The surface this binder covers is mostly helical, with leucine, valine and isoleucine side chains lying among polar and acidic ones, and it extends to a loop farther along the chain. It belongs to ATP synthase subunit delta from an unclassified member of Candidatus Margulisiibacteriota.

The target sequence is: MRKKFEIDIPALLLEAEKNKCVESFEEDLFSLYKLYKSNYEVREVLTDPKYSLEFKMDCLKDIYKDANSSDFFYNFVALLMDYNLFSRLYSIYHKFQKLVAEKYNLTILQIITAVPLSREKNEKIKIKLELLLNNKIILKNIVDARIYGGLILKIPPDKIVDVSIRKKLLDLNQHIHNF

The starting design is a 68-residue minibinder: MKRRVYPRFYDPETGRYVEYKDLPEPRDLDYDELVDLYFEARRRGGEEAEAFARYVRRNIAEYRRRLQ

Folding the sequences together gives this model.
């Protein structure tokens, strides 16, 4: 027995660089991972061999129609379909993101919000964080309604800035018990 | 409320109003709900389900515009 097909992540980055789409491809991979993780019907359609490659791609192109995703991205998705690699999508994305961050000297930050950030708010936060950290960043928005509002910022290696409404309520409850 | 409200929508591709009672109204659903609904409609297939999928996709486009 031997290993099955594996994605060569350094080669994938080189090809994305040749196509001048590294940033958009990294963003589209993250979006695809979120879509796959969060959506039962997406997983059912994308992984079922009874649906043709053409049908699956048509569905995805409809979802991404307004995102102006590159042909490079769609060719990579077709590769994922042909080799049944969707179960490895997080690992592929994580390795790619890490390699991009290392090559371009970027800091990867996660921001957790109760509702999705608008593009305007995301860009404003990114710019402020780049100034504070004196470095370029990749800002990844993760939605978690359980925080009720505000945000949680995760800064590698282990720093967390929690200014969520959930945290404020927990602090208030702790104050009441101590009083 | 008292009354079931089935999706009723204009389909520009066919030039007709369609009523589709097998799936919920996409209006005011969040993004993940809309995407699941789109894929379920596409999986079901058929003329009315495909028209409904196009309607859901338009709701996805509207959702994205509100985010920008």
């Amino acid at each position: 027995m031997r290993k099955k097909f594996e994605i060569d992540i350094p080669a994938l980055l080189l090809e994305a660089e040749k196509n001048k789409c590294v940033e958009s491809f990294e963003e589209d991979l993250f979006s695809l991972y979120k879509l796959y993780k969060s959506n039962y019907e997406v997983r059912e359609v994308l992984t079922d061999p009874k649906y043709s490659l053409e049908f699956k791609m048509d569905c995805l192109k409809d979802i991404y129609k307004d995102a102006n995703s590159s042909d490079f991205f769609y060719n990579f998705v077709a590769l994922l379909m042909d080799y049944n690699l969707f179960s490895r999508l997080y690992s592929i994305y994580h390795k790619f993101q890490k390699l991009v961050a290392e090559k371009y000297n970027l800091t990867i930050l996660q921001i957790i919000t109760a509702v999705p950030l608008s593009r305007e708010k995301n860009e404003k936060i990114k710019i402020k964080l780049e100034l504070l950290l004196n470095n370029k960043i990749i800002l990844k928005n993760i939605v978690d309604a359980r925080i009720y509002g505000g945000l949680i910022l995760k800064i590698p290696p282990d720093k967390i800035v929690d200014v969520s409404i959930r945290k404020k309520l927990l602090d208030l409850n702790q104050h009441i018990h101590n009083f | 409320m008292k009354r079931r409200v089935y999706p009723r929508f204009y389909d520009p591709e066919t030039g007709r109003y369609v009523e589709y009672k097998d799936l919920p109204e996409p209006r005011d659903l969040d993004y993940d709900e809309l995407v699941d609904l789109y894929f379920e409609a596409r999986r079901r297939g058929g003329e009315e389900a495909e028209a409904f999928a196009r309607y859901v996709r338009r709701n996805i486009a509207e959702y994205r515009r509100r985010l920008q």

All structures and outcomes here are computed predictions, untested by experiment.

The binder's first helix makes most of the initial contacts, spanning the target from Leu35 to Ile63. Its second helix meets the target around Asp62 and Lys65, and again at Pro116. Mutations always refer to the binder, and each mutant is compared with the working design, the best one so far.

## Mutant 1: positions 39, 57 and 64

p.Phe39Gly/p.Arg57Lys/p.Arg64Lys is likely a major setback. Binder Phe39 lies against target Glu41, Val42, Val45, Cys59 and Ile63, while binder Arg57 touches target Asp62 and Lys65, and binder Arg64 hydrogen-bonds to the backbone of target Ile63. The mutant cannot be placed reliably. Glycine removes a large hydrophobic surface and tends to destabilize helices, making it a plausible cause, but the three mutations are not separated.

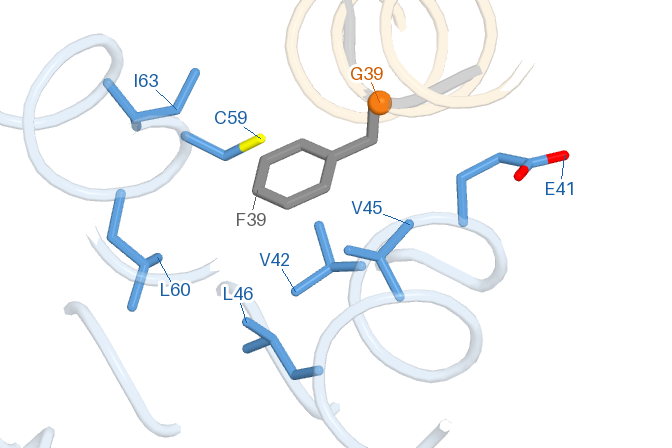
p.Phe39Gly laid onto the earlier design's pose near target Val42, Val45, Cys59 and Ile63, with the old side chain gray, the new residue orange and the target's residues blue. Throughout, dashed lines are the polar contacts of just the one model drawn; the text goes by what most predictions agree on, which may be fewer bonds.

## Mutant 2: position 43

The predicted effect of p.Arg43Lys on binding is favorable. Arginine and lysine both form a salt bridge with target Glu41 and rest against target Val45 and Tyr51. Each pairs a positive tip with a hydrocarbon stem, suiting this mixed patch, and the contacts do not explain lysine's advantage. Lys43 joins the working design.

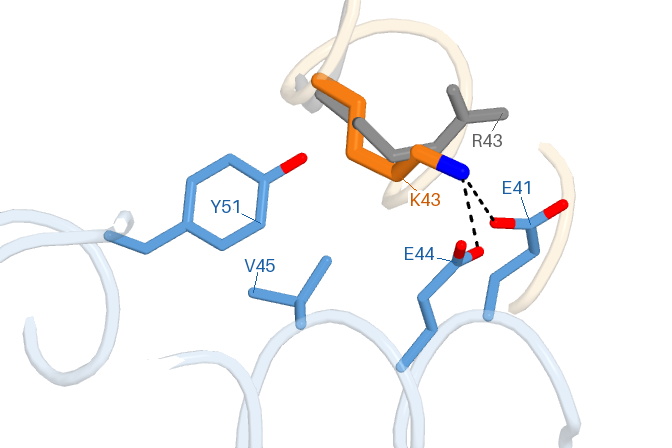
p.Arg43Lys beside target Glu41, Glu44, Val45 and Tyr51.

## Mutant 3: position 57

Swapping in p.Arg57Gln is expected to leave a much weaker binder. The arginine lies against target Asp62, close to the like charge of target Lys65. Glutamine removes that repulsion, keeps the Asp62 contact and adds a hydrogen bond to its backbone. These changes look helpful, so the contacts leave the loss unexplained. The working design keeps Arg57.

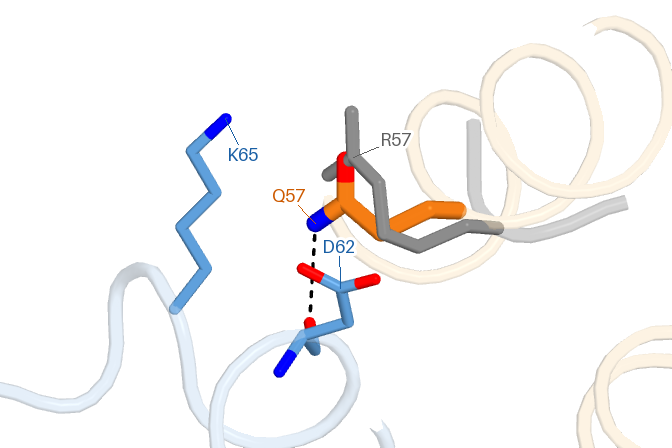
p.Arg57Gln beside target Asp62 and Lys65.

## Mutant 4: position 57

In the p.Arg57His mutant, modelled binding is far weaker than in the working design. No dependable complex emerges, so the new contacts are unknown. Histidine is shorter, stiffer and mostly neutral, and may fail to reproduce arginine's fit against target Asp62. The mutation is dropped.

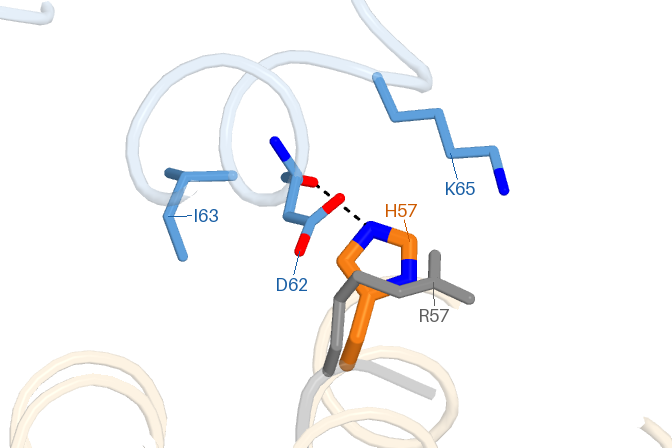
p.Arg57His near target Asp62, Ile63 and Lys65.

## Mutant 5: positions 40, 42 and 61

p.Glu40Asp/p.Arg42Met/p.Ala61Leu sharply lowers predicted affinity. Binder Glu40 sits near the like-charged target Glu41, and binder Ala61 only grazes target Asp66. Binder Arg42 does more, lying on target Phe55 and Cys59 and forming salt bridges with target Asp58 and Asp62. Methionine cannot make those bridges, which may matter, but the mutant's placement is uncertain and any of the mutations could contribute. None is kept.

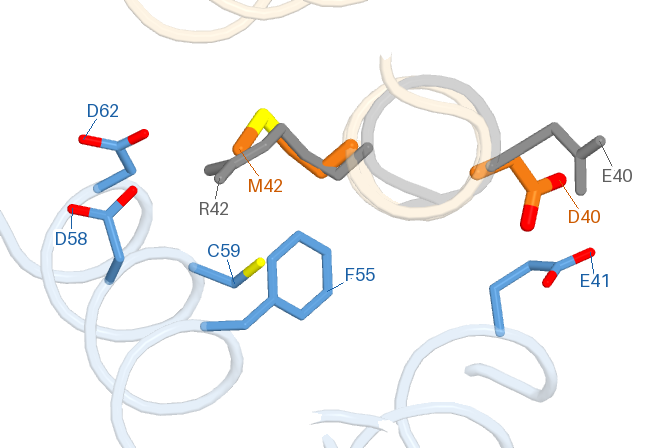
p.Glu40Asp/p.Arg42Met laid onto the earlier design's pose, with target Glu41, Phe55, Asp58 and Asp62.

## Mutant 6: position 31

With p.Tyr31Leu, the binder is predicted to fall far short of the working design. The tyrosine only brushes target Leu35 and Ile63, yet leucine leaves no well-defined binding arrangement. Such light contact hardly explains the loss; perhaps the ring also supports the binder's own fold. Tyr31 stays.

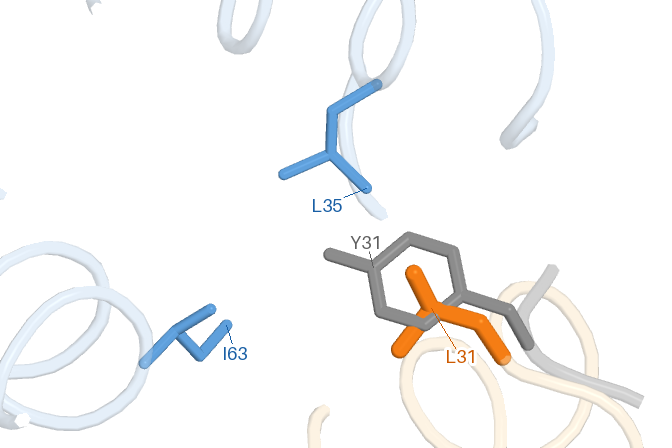
p.Tyr31Leu beside target Leu35 and Ile63.

## Mutant 7: position 67

p.Leu67Phe is likely a wash. At this end of the second helix, both side chains rest on target Pro116. Either hydrophobic surface seems adequate against the proline ring, and the working design retains leucine.

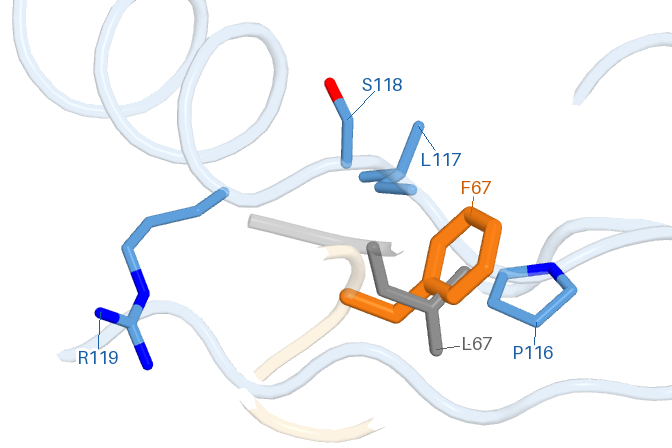
p.Leu67Phe alongside target Pro116, Leu117, Ser118 and Arg119.

## Mutant 8: positions 35, 38 and 42

The computed effect of p.Val35Tyr/p.Tyr38Val/p.Arg42Ser on binding is strongly unfavorable. Binder Val35 touches target Leu35 and Asn39. Binder Tyr38 covers target Cys59 and Ile63 and hydrogen-bonds to target Asp62, which also pairs with binder Arg42. The mutant has no trustworthy pose. Adding bulk at one point while shortening two side chains probably spoils the fit of this helical face, though individual effects are unresolved. All three are discarded.

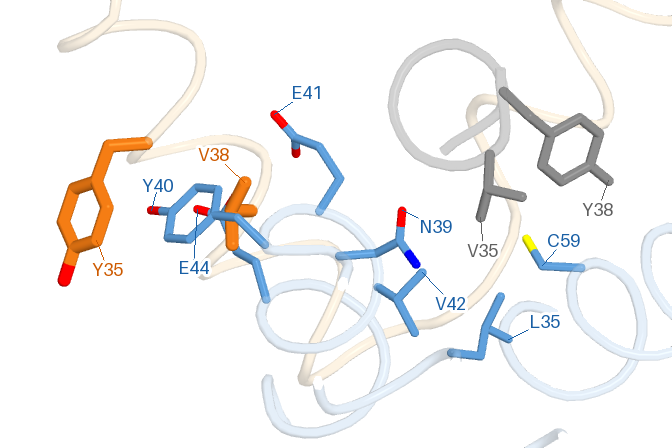
p.Val35Tyr/p.Tyr38Val laid onto the earlier design's pose, near target Leu35, Asn39, Val42 and Cys59.

## Mutant 9: position 38

Introducing p.Tyr38Gln is expected to give a far weaker binder. Its position on the target becomes uncertain. Glutamine could in principle hydrogen-bond to target Asp62, but it lacks tyrosine's broad ring to cover target Cys59 and Ile63. This suggests that a polar tip alone is insufficient, and Tyr38 remains in the binder.

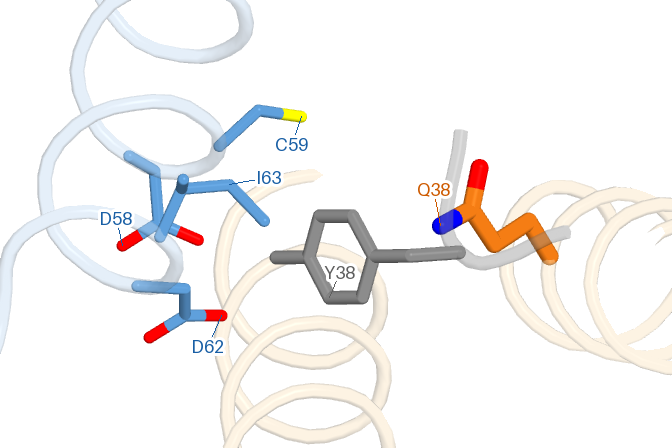
p.Tyr38Gln laid onto the earlier design's pose, with target Asp58, Cys59, Asp62 and Ile63.

## Mutant 10: position 43

In the p.Lys43Met mutant, predicted binding is much weaker than in the working design. Methionine preserves the contacts with target Val45 and Tyr51 but loses the salt bridge to target Glu41. Since lysine and arginine both make that bridge and both fare better, positive charge appears important here. The binder keeps Lys43.

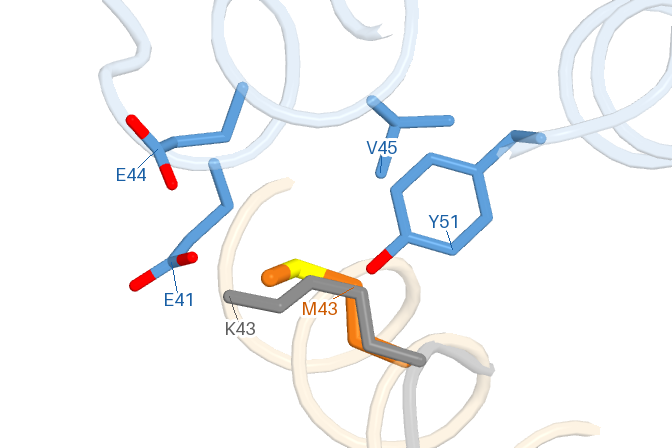
p.Lys43Met beside target Glu41, Glu44, Val45 and Tyr51.

## Mutant 11: position 32

p.Asp32Asn raises predicted affinity. Early in the first helix, both residues touch and hydrogen-bond to target Asn39, so the contacts show no reason for the gain. One possibility is that shedding a negative charge helps near an acidic surface. Asn32 is carried forward with Lys43.

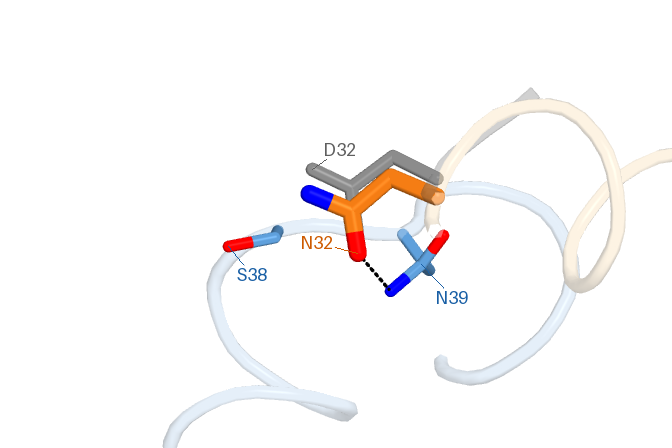
p.Asp32Asn beside target Ser38 and Asn39.

## Mutant 12: positions 3, 36 and 57

With p.Arg3Ile/p.Asp36Gln/p.Arg57Gln, the binder is predicted to outperform the working design. Binder position 3, in a strand, has no consistent target contact before or after. Binder Gln36 still touches target Glu41, but gives up aspartate's contact with target Asn39 and its hydrogen bonds to the backbone of target Tyr40 and Glu41. Meanwhile, binder Asn32 gains hydrogen bonds to the side chain and backbone of target Ser38, and its own backbone bonds to target Asn39.

Binder Gln57 stays against target Asp62 and bonds to its backbone, losing both arginine's salt bridge with target Asp66 and its closeness to target Lys65. Alone, in an earlier background, this mutation is a large predicted setback, so either context changes its effect or its companions outweigh it. No single mutation can take the credit, and all three enter the working design.

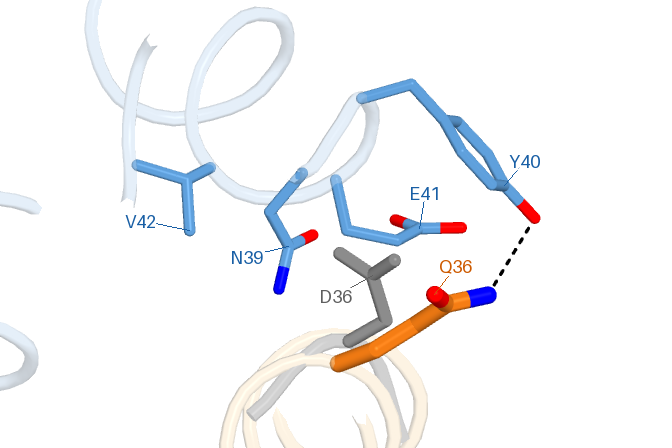
p.Asp36Gln beside target Asn39, Tyr40, Glu41 and Val42.

## Mutant 13: position 42

p.Arg42Leu is likely a severe setback. Leucine still touches target Phe55 but loses target Cys59 and the salt bridge with target Asp62. Elsewhere, binder Lys43 leaves target Tyr51, while binder Gln36 gains contact with target Asn39. Hydrophobic contact apparently cannot replace arginine's reach and charge, and the mutation is set aside.

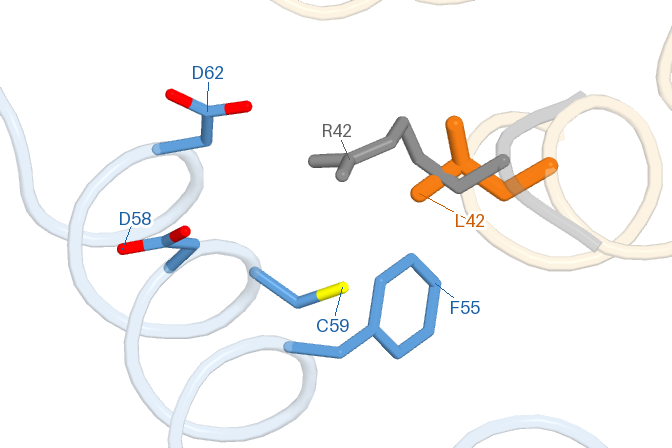
p.Arg42Leu near target Phe55, Asp58, Cys59 and Asp62.

## Mutant 14: positions 36, 57 and 68

The modelled effect of p.Gln36Tyr/p.Gln57Asn/p.Gln68Asp on binding is highly unfavorable. Binder Tyr36 adds contact with target Asn39 and a hydrogen bond to target Glu41. Binder Asn57 retains the interactions with target Asp62, and the binder's last residue still skims target Ser118, Arg119 and Glu120.

The losses lie elsewhere: binder Val35 parts from target Ile63, binder Ala61 parts from target Asp66, and binder Leu67 loses its backbone hydrogen bond with target Arg119. Together, the mutations may shift how the binder sits. They are not adopted.

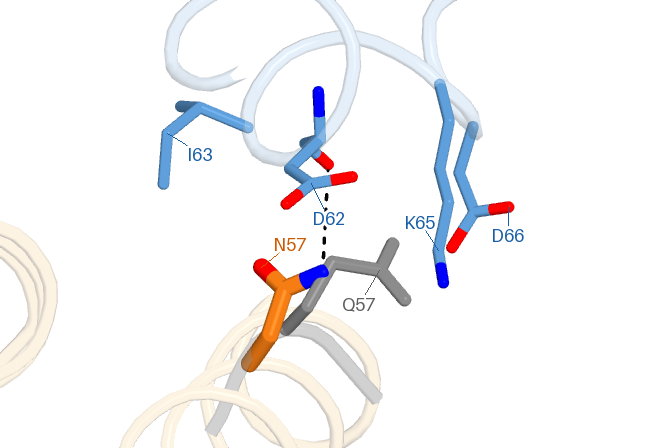
p.Gln57Asn near target Asp62, Ile63, Lys65 and Asp66.

## Mutant 15: position 2

Swapping in p.Lys2Arg is expected to leave about as good a binder. Neither residue at this loop position makes lasting contact with the target, and the charge is conserved, which fits a neutral result. The working design is unchanged.

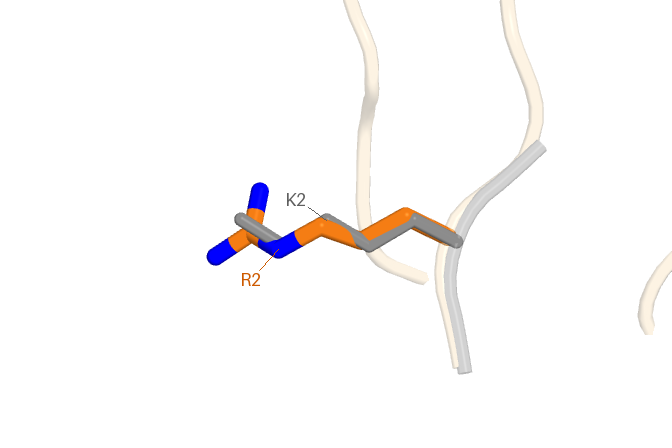
p.Lys2Arg, with no target residue close enough to be drawn.

## What the target wants

The best design overall is mutant 12, which carries p.Arg3Ile/p.Asp32Asn/p.Asp36Gln/p.Arg43Lys/p.Arg57Gln relative to the start. It is predicted to bind far better than the starting design, with a confidently modelled interface.

Its sequence is: MKIRVYPRFYDPETGRYVEYKDLPEPRDLDYNELVQLYFEARKRGGEEAEAFARYVQRNIAEYRRRLQ

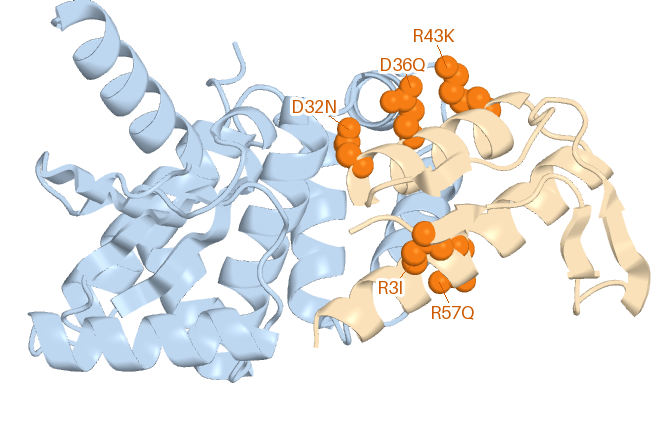
The whole final complex, with the target pale blue, the binder pale orange and side chains that differ from the start as orange spheres.

The predictions favor a first helix that combines aromatic packing with positive charge. Binder Tyr38 and Phe39 cover the patch around target Cys59 and Ile63, although Phe39 is tested only alongside other mutations. Binder Tyr31 and Val35 extend the packing to target Leu35. Binder positions 42 and 43 want long, positive side chains: arginine for target Asp62, and lysine for target Glu41 and, in the final complex, Glu44.

At the edges, the predictions favor a neutral amide at binder position 32, facing target Ser38 and Asn39. Glutamines at binder positions 36 and 57 are supported only in combination, together with Ile3. Binder position 67 accepts either leucine or phenylalanine against target Pro116. The changes to avoid are removing the first helix's aromatic rings, making binder position 42 or 43 hydrophobic, and assuming that position 57 can be changed safely on its own.